# Nanobody design review: plasmid stabilization system

The target was a plasmid stabilization system protein from Cyanophyceae.

Target sequence: MKLVADKSFKRAFQRLISKNPQLQSKVSEVLHLLEDNPFTPSLKSHKLTGRLEGYWSCSVSYDCRIIFTFRQDTDSGETLIVIVDIGKHDQVY

Starting nanobody, numbered sequentially along the chain: QWQLVESGGGLVQAGGSLRLSCTASGFTSSDYPVGWYRQTAGNEREWVAFITDDGITAYADSVKGRFTISRDNAKNTVYLQMNSLKPEDTAVYYCATHEIRGGEIIQYWGQGTPVTVSS

Predicted starting complex, target first:
């Protein structure tokens, strides 16, 4: 599947890595797993409810998660994974 | 408790079609993502397709345009329609789902249904 990162993810990623540079390689690994199969067991992907209905959460570390959603490309019919946020539990929920 | 049972595998000639079924018991499968995987001898399981609870589907590049995943909620069953089969599609096919309980992932796999595509 193809990953697309939006601008809010890019800003959140820069903030996270500036404070937690050790997470950069873990984030890269998780993004590759998402691209291959977002339901890879180590990701612990689960659907969100409430204000984040329609979004999913997957694990980067004990307290760090990526928020993403699925979108279909109207031209090709391909499913895209749109990465919209990253951070610690309180910062993304 | 939670169980998945695959069926519909068999022997088919290249260019043929098969429809696999994954029937769930002990839970409502339409509340969870369900995936199809396949495995050949000596290799790791390969992801084939998934369907989410709200009907989003995706496919591995090797099967796009030939395979279709679908769901019949009344039968608690997920299907894999396999068309234009090739010898390289020969594998044991598994369906799987998972839940998160207490922060832990719990995976559920079926026992597998073998598919052989002869040339």

All structures and outcomes described here were predicted by a model, and none was measured.

## Round 1: Q107D

As a result of Q107D, predicted affinity fell sharply. In the starting design, Q107 in the binder's CDR3 rested against target P41. With aspartate there, the model could not place the nanobody reliably, so no new contacts could be read. A short, charged side chain may have been a poor partner for the nonpolar proline ring. The starting design remained the parent sequence.

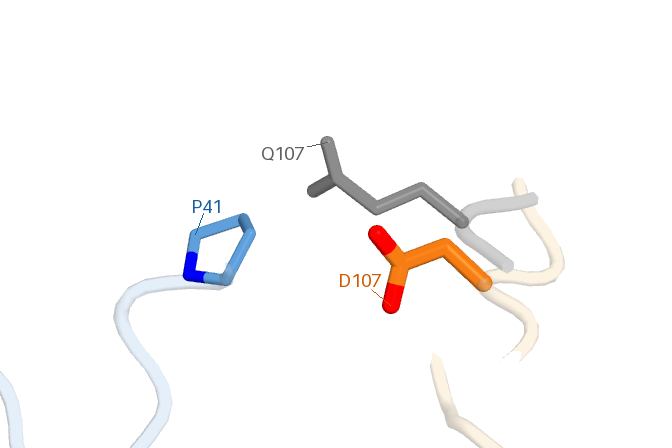
Q107D beside target P41, with the old side chain in gray, the new one in orange and the target in blue. Only one of the repeated predictions is pictured each time, with dashes for its possible hydrogen bonds; the text counts only contacts that most of the models share.

## Round 2: T52I

For T52I, the verdict was a predicted gain. T52 in CDR2 lay against target F39 and W56, and isoleucine kept both contacts while also reaching target F70. Exchanging a hydroxyl for a larger hydrocarbon group probably suited this cluster of aromatic rings. The gain came even though binder D54 lost its salt bridge to target K47. T52I was carried into the parent sequence.

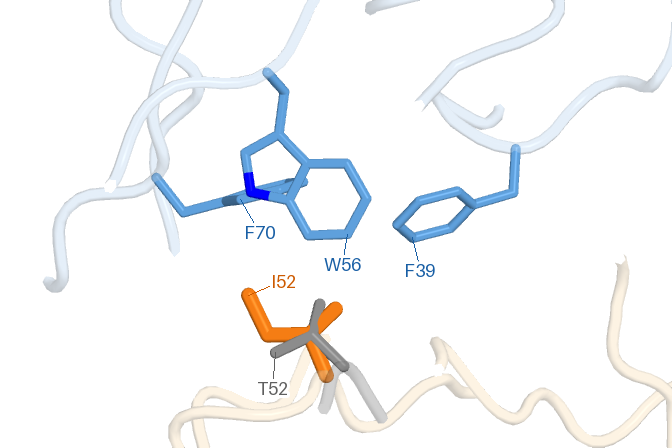
T52I with target F39, W56 and F70.

## Round 3: T28S + H98G + Q107Y

Per the model, binding after T28S + H98G + Q107Y moved downward from the parent sequence. Position 28 in CDR1 had no lasting contact with the target as either residue. In CDR3, H98 had leaned on target F39 and hydrogen-bonded to the backbone of target S45. Glycine did neither, and binder I100 also lost contact with target K44.

Y107 kept the contact with target P41 and added a hydrogen bond to the backbone of target F39. Removing the histidine plausibly outweighed that addition, although the substitutions were not separated. None was kept.

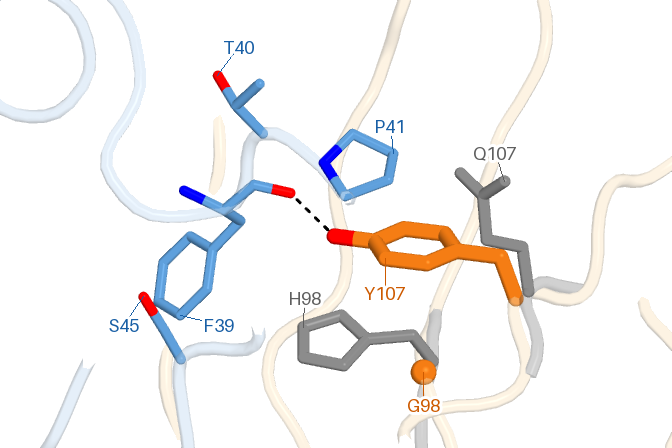
Q107Y and H98G with target F39, T40, P41 and S45.

## Round 4: H98M

H98M left predicted affinity greatly diminished versus the parent sequence. Methionine still touched target F39, but the hydrogen bond to the target S45 backbone was gone. This suggested that, in this version of CDR3, a flexible nonpolar chain could not replace a ring that supplied both packing and a polar contact. H98 stayed.

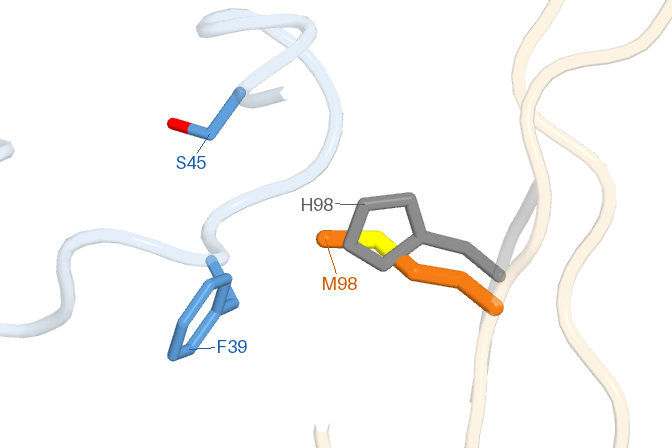
H98M with target F39 and S45.

## Round 5: P33V + F50I + I52V

The outcome of P33V + F50I + I52V was a large predicted loss of binding. P33 in CDR1 had contacted target F39 and W56. In CDR2, F50 had covered target M1, P38, F39 and F70, while I52 had met target F39, W56 and F70.

The variant had no dependable binding pose. All three replacements were hydrophobic, so the patch probably required particular sizes and shapes as well as nonpolar chemistry. No single substitution could be blamed, and the parent sequence was retained.

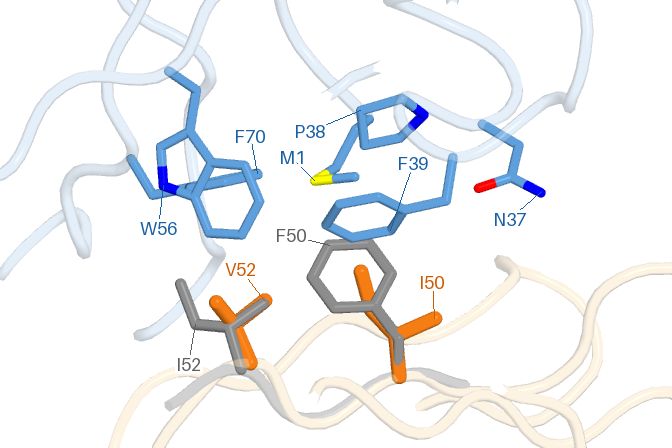
F50I and I52V, overlaid on the earlier design's pose, with target M1, N37, P38, F39, W56 and F70.

## Round 6: H98S

As a result of H98S, computed affinity decreased. Serine held no persistent contact, giving up both target F39 and the bond to the target S45 backbone. It was probably too short to reach either. The contacts did not explain why it cost less than methionine, which had kept one of them. H98 was again retained.

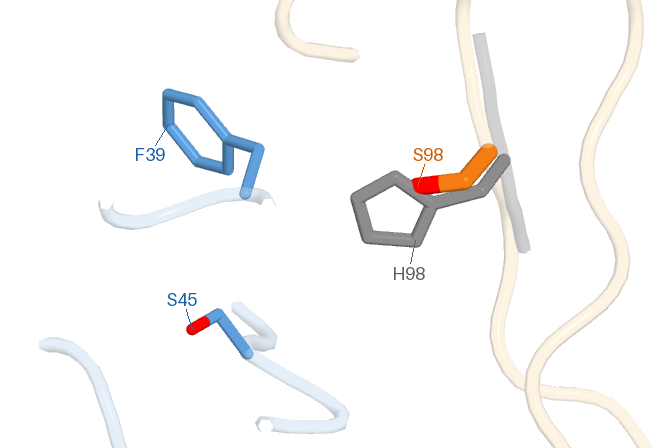
H98S with target F39 and S45.

## Round 7: I100Y

The model's verdict on I100Y was a gain. I100 in CDR3 had touched target K44 and H46, whereas tyrosine settled against H46 alone. Binder H98 also lost its hydrogen bond to the target S45 backbone. A broad aromatic ring may have matched the target histidine well enough to offset these losses. I100Y joined T52I in the parent sequence.

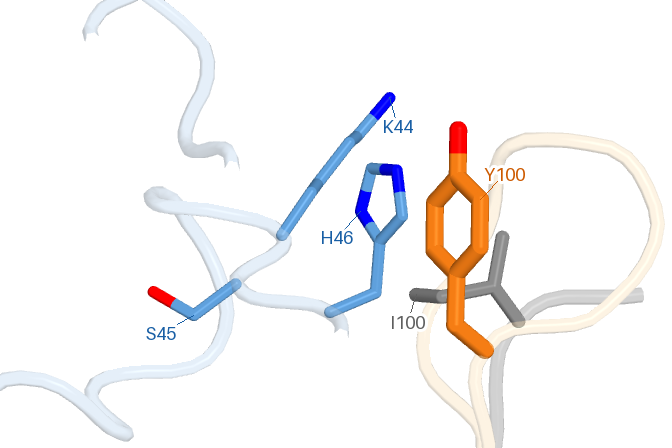
I100Y with target K44, S45 and H46.

## Round 8: I52T + A58G + Y100I

Modelled binding after I52T + A58G + Y100I moved far below that of the parent sequence. In CDR2, T52 kept target F39 and W56 but no longer reached F70, and G58 only grazed target M1, where alanine had made firm contact. In CDR3, I100 again met target K44 and H46.

The variant undid both earlier improvements, which was the likeliest cause of the drop and left the effect of A58G unresolved. It was discarded.

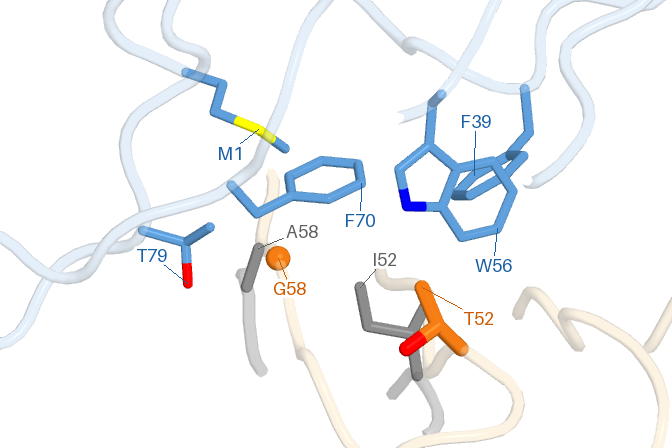
I52T and A58G with target M1, F39, W56, F70 and T79.

## Round 9: D53Y

With D53Y, predicted affinity was much diminished versus the parent sequence. D53 in CDR2 had formed a salt bridge with target K47. Tyrosine lay against target K47 and W56 instead, but offered no negative charge to pair with the lysine. The added packing apparently could not make up for the ion pair, and D53 stayed.

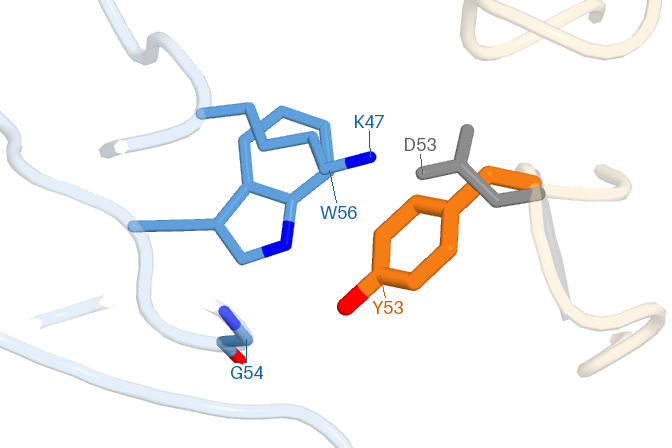
D53Y with target K47, G54 and W56.

## Round 10: D53T

The outcome of D53T was a large loss of computed binding. Threonine replaced the salt bridge to target K47 with a hydrogen bond. Elsewhere, binder A58 gained contact with target T79, and binder H98 recovered its bond to the target S45 backbone.

Both a bulky and a small neutral residue had now fared badly at position 53, pointing to charge as the important property. The parent sequence kept its aspartate.

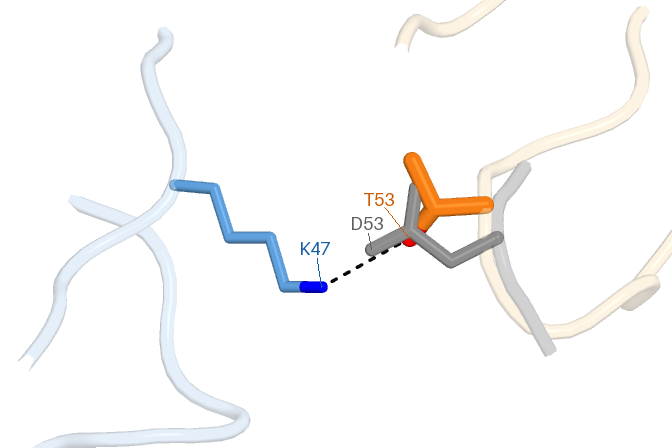
D53T with target K47.

## Round 11: D54T + A58G + Q107F

As a result of D54T + A58G + Q107F, predicted affinity increased. Position 54 in CDR2 had no stable target contact before or after, and G58 gave up most of alanine's contact with target M1. F107 sat against target P41 as glutamine had, while binder I56 gained a contact with target R71.

Aromatic rings often stack well on proline, making F107 a plausible contributor, but no variant isolated its effect. All three substitutions entered the parent sequence.

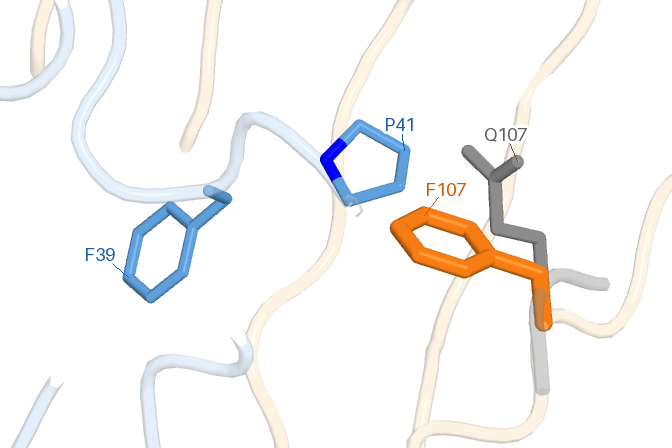
Q107F with target F39 and P41.

## Round 12: Y100I

For Y100I, the verdict was a predicted loss. Isoleucine touched target K44 as well as H46, and binder H98 regained its hydrogen bond to the target S45 backbone. This mirrored round 7 and strengthened the inference that the tyrosine's fit against H46 was worth more than those recovered contacts. Y100 was kept.

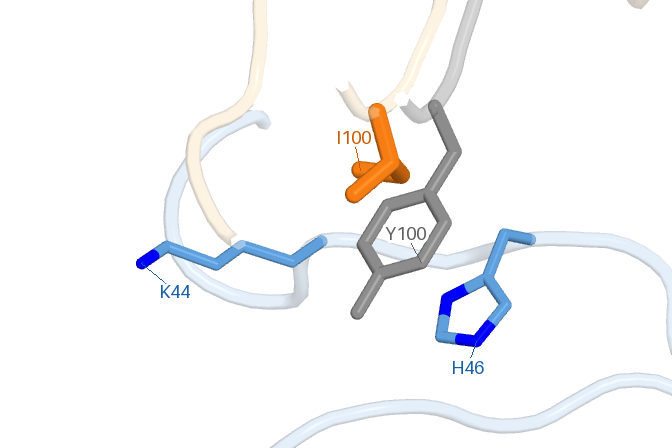
Y100I with target K44 and H46.

## Round 13: H98L

Per the model, binding after H98L moved neither clearly up nor down. In this parent sequence, H98 contacted only target F39, and leucine did the same.

The earlier losses at position 98 had come alongside binder I100, when the histidine still had a hydrogen bond to lose. With Y100 present, packing alone may have sufficed, although leucine might also simply have fitted better than methionine. H98L was not adopted.

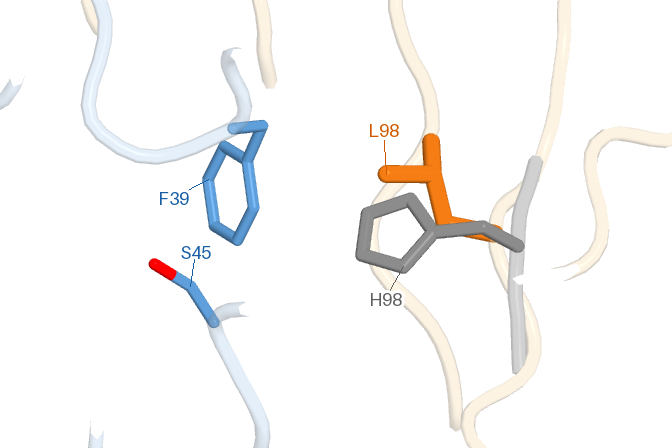
H98L with target F39 and S45.

## Round 14: P33W + Y100N + F107V

P33W + Y100N + F107V left modelled affinity severely diminished versus the parent sequence. W33 in CDR1 touched target F39 and W56, as proline had. In CDR3, N100 lost target H46 and V107 lost target P41. Binder H98 also came away from target F39, although binder I105 picked up target H46.

Shrinking two aromatic side chains probably loosened CDR3, but the bulky tryptophan could also have shifted the interface. None of the three was carried forward.

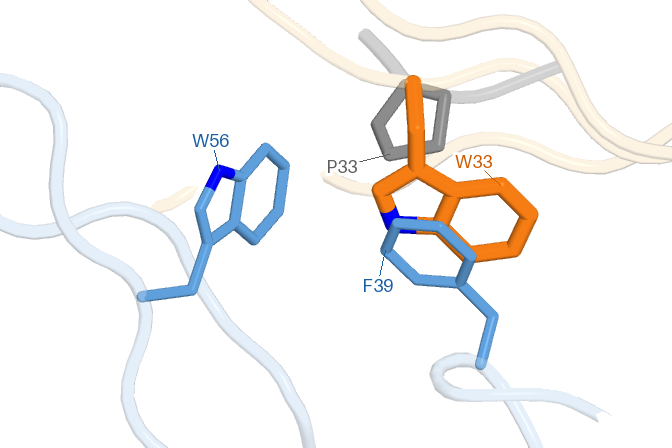
P33W with target F39 and W56.

## Round 15: I56L

The outcome of I56L was no real change in predicted binding. I56 in CDR2 lay across target F70, R71 and T79, and leucine extended this to target Q72. Framework residue W47 of the binder traded target M1 for D36. The target's strand surface appeared to accept either aliphatic shape, and the parent sequence kept I56.

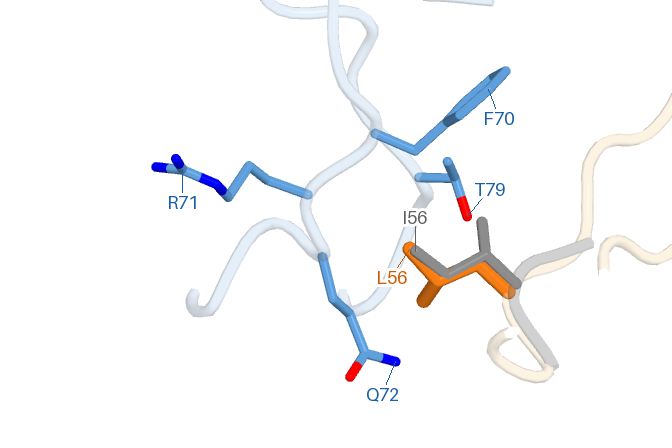
I56L with target F70, R71, Q72 and T79.

## Round 16: G58L

After G58L, computed affinity held roughly level. Where glycine in CDR2 had only brushed target M1, leucine reached target M1, P38 and F70. Binder F50 lost exactly those contacts, suggesting that one side chain had merely displaced another.

New hydrogen bonds, from binder W47 to the target D36 backbone and from the binder G103 backbone to target K44, brought no evident net benefit. G58 stayed.

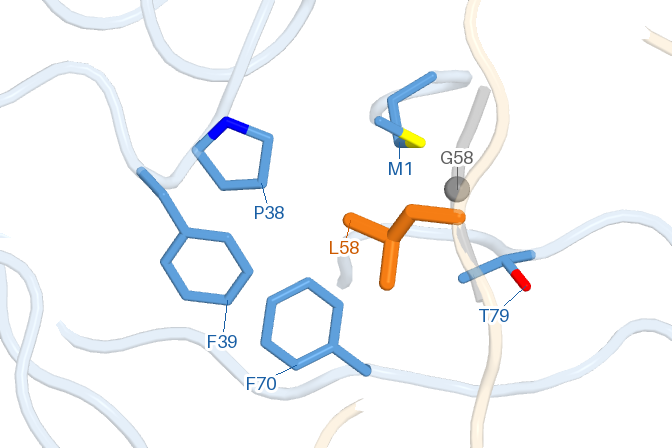
G58L with target M1, P38, F39, F70 and T79.

## Round 17: Y100Q

The model's verdict on Y100Q was a large loss. Glutamine still touched target H46, and binder W47 gained contact with target D36, so the contacts alone did not account for the drop. As with isoleucine, touching the histidine seemed insufficient without an aromatic face to set against it. Y100 remained in the parent sequence.

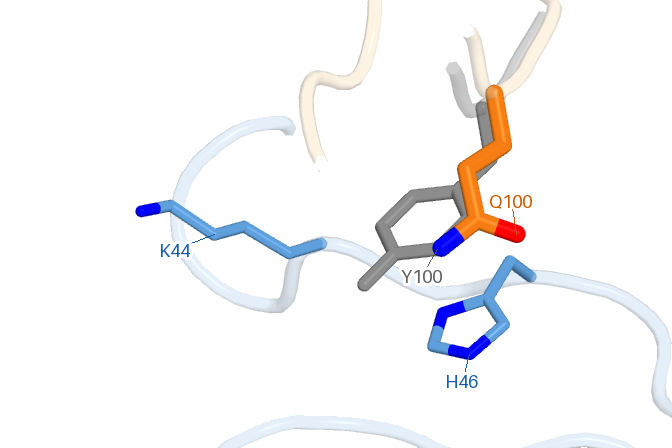
Y100Q with target K44 and H46.

## Round 18: G103I

Predicted binding after G103I moved downward relative to the parent sequence. Both residues at this CDR3 position made only glancing contact with target K44, leaving no visible cause at the interface. Glycine may have allowed a loop conformation that the branched isoleucine disfavored. G103 was retained.

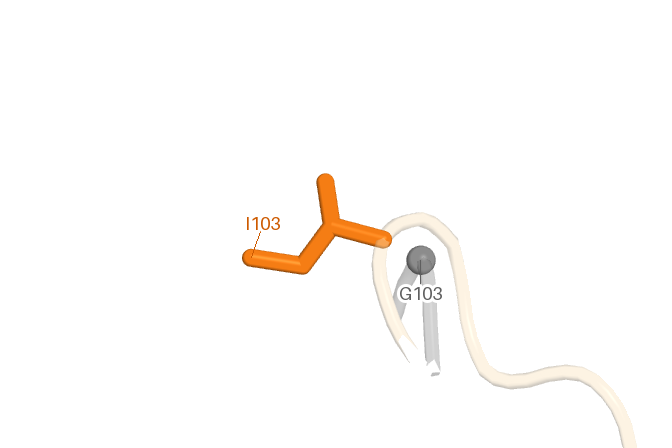
G103I, with no target residue close enough to be drawn.

## The design with T52I + D54T + A58G + I100Y + Q107F

The best design overall was the parent sequence established in round 11. It was predicted to bind far better than the starting nanobody, and its interface was modelled with confidence.

Final sequence: QWQLVESGGGLVQAGGSLRLSCTASGFTSSDYPVGWYRQTAGNEREWVAFIIDTGITGYADSVKGRFTISRDNAKNTVYLQMNSLKPEDTAVYYCATHEYRGGEIIFYWGQGTPVTVSS

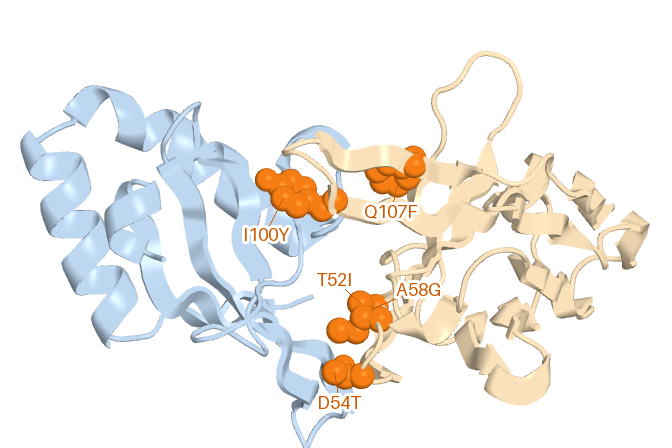
The whole final complex, with the target in pale blue, the binder in pale orange and the side chains that differ from the start as orange spheres.

## What the target wanted from a binder

The predictions favored closely fitted hydrophobic cover over target F39, W56 and F70, supplied by binder P33, F50 and I52. Isoleucine outperformed threonine at position 52. Around this core, binder W47 met target M1 and N37, isoleucine or leucine at binder position 56 covered the target strands, and the binder T57 backbone hydrogen-bonded to target T79.

Along the target's K44 to K47 loop, the predictions favored a negative charge at binder position 53 for K47 and an aromatic ring at binder position 100 for H46, with binder I105 resting on K44. Histidine or leucine at binder position 98 served against target F39 in the final background. Phenylalanine at binder position 107 appeared to suit target P41, though its support came only from a combined substitution.

The predictions argued against neutralizing binder D53, replacing Y100 with a nonaromatic residue, putting aspartate at 107, serine or methionine at 98 (tested only alongside I100), or isoleucine at 103, and reshaping the three core residues at once. Extra contacts were a poor guide when they displaced existing ones or came at the expense of the D53 salt bridge or the Y100 ring.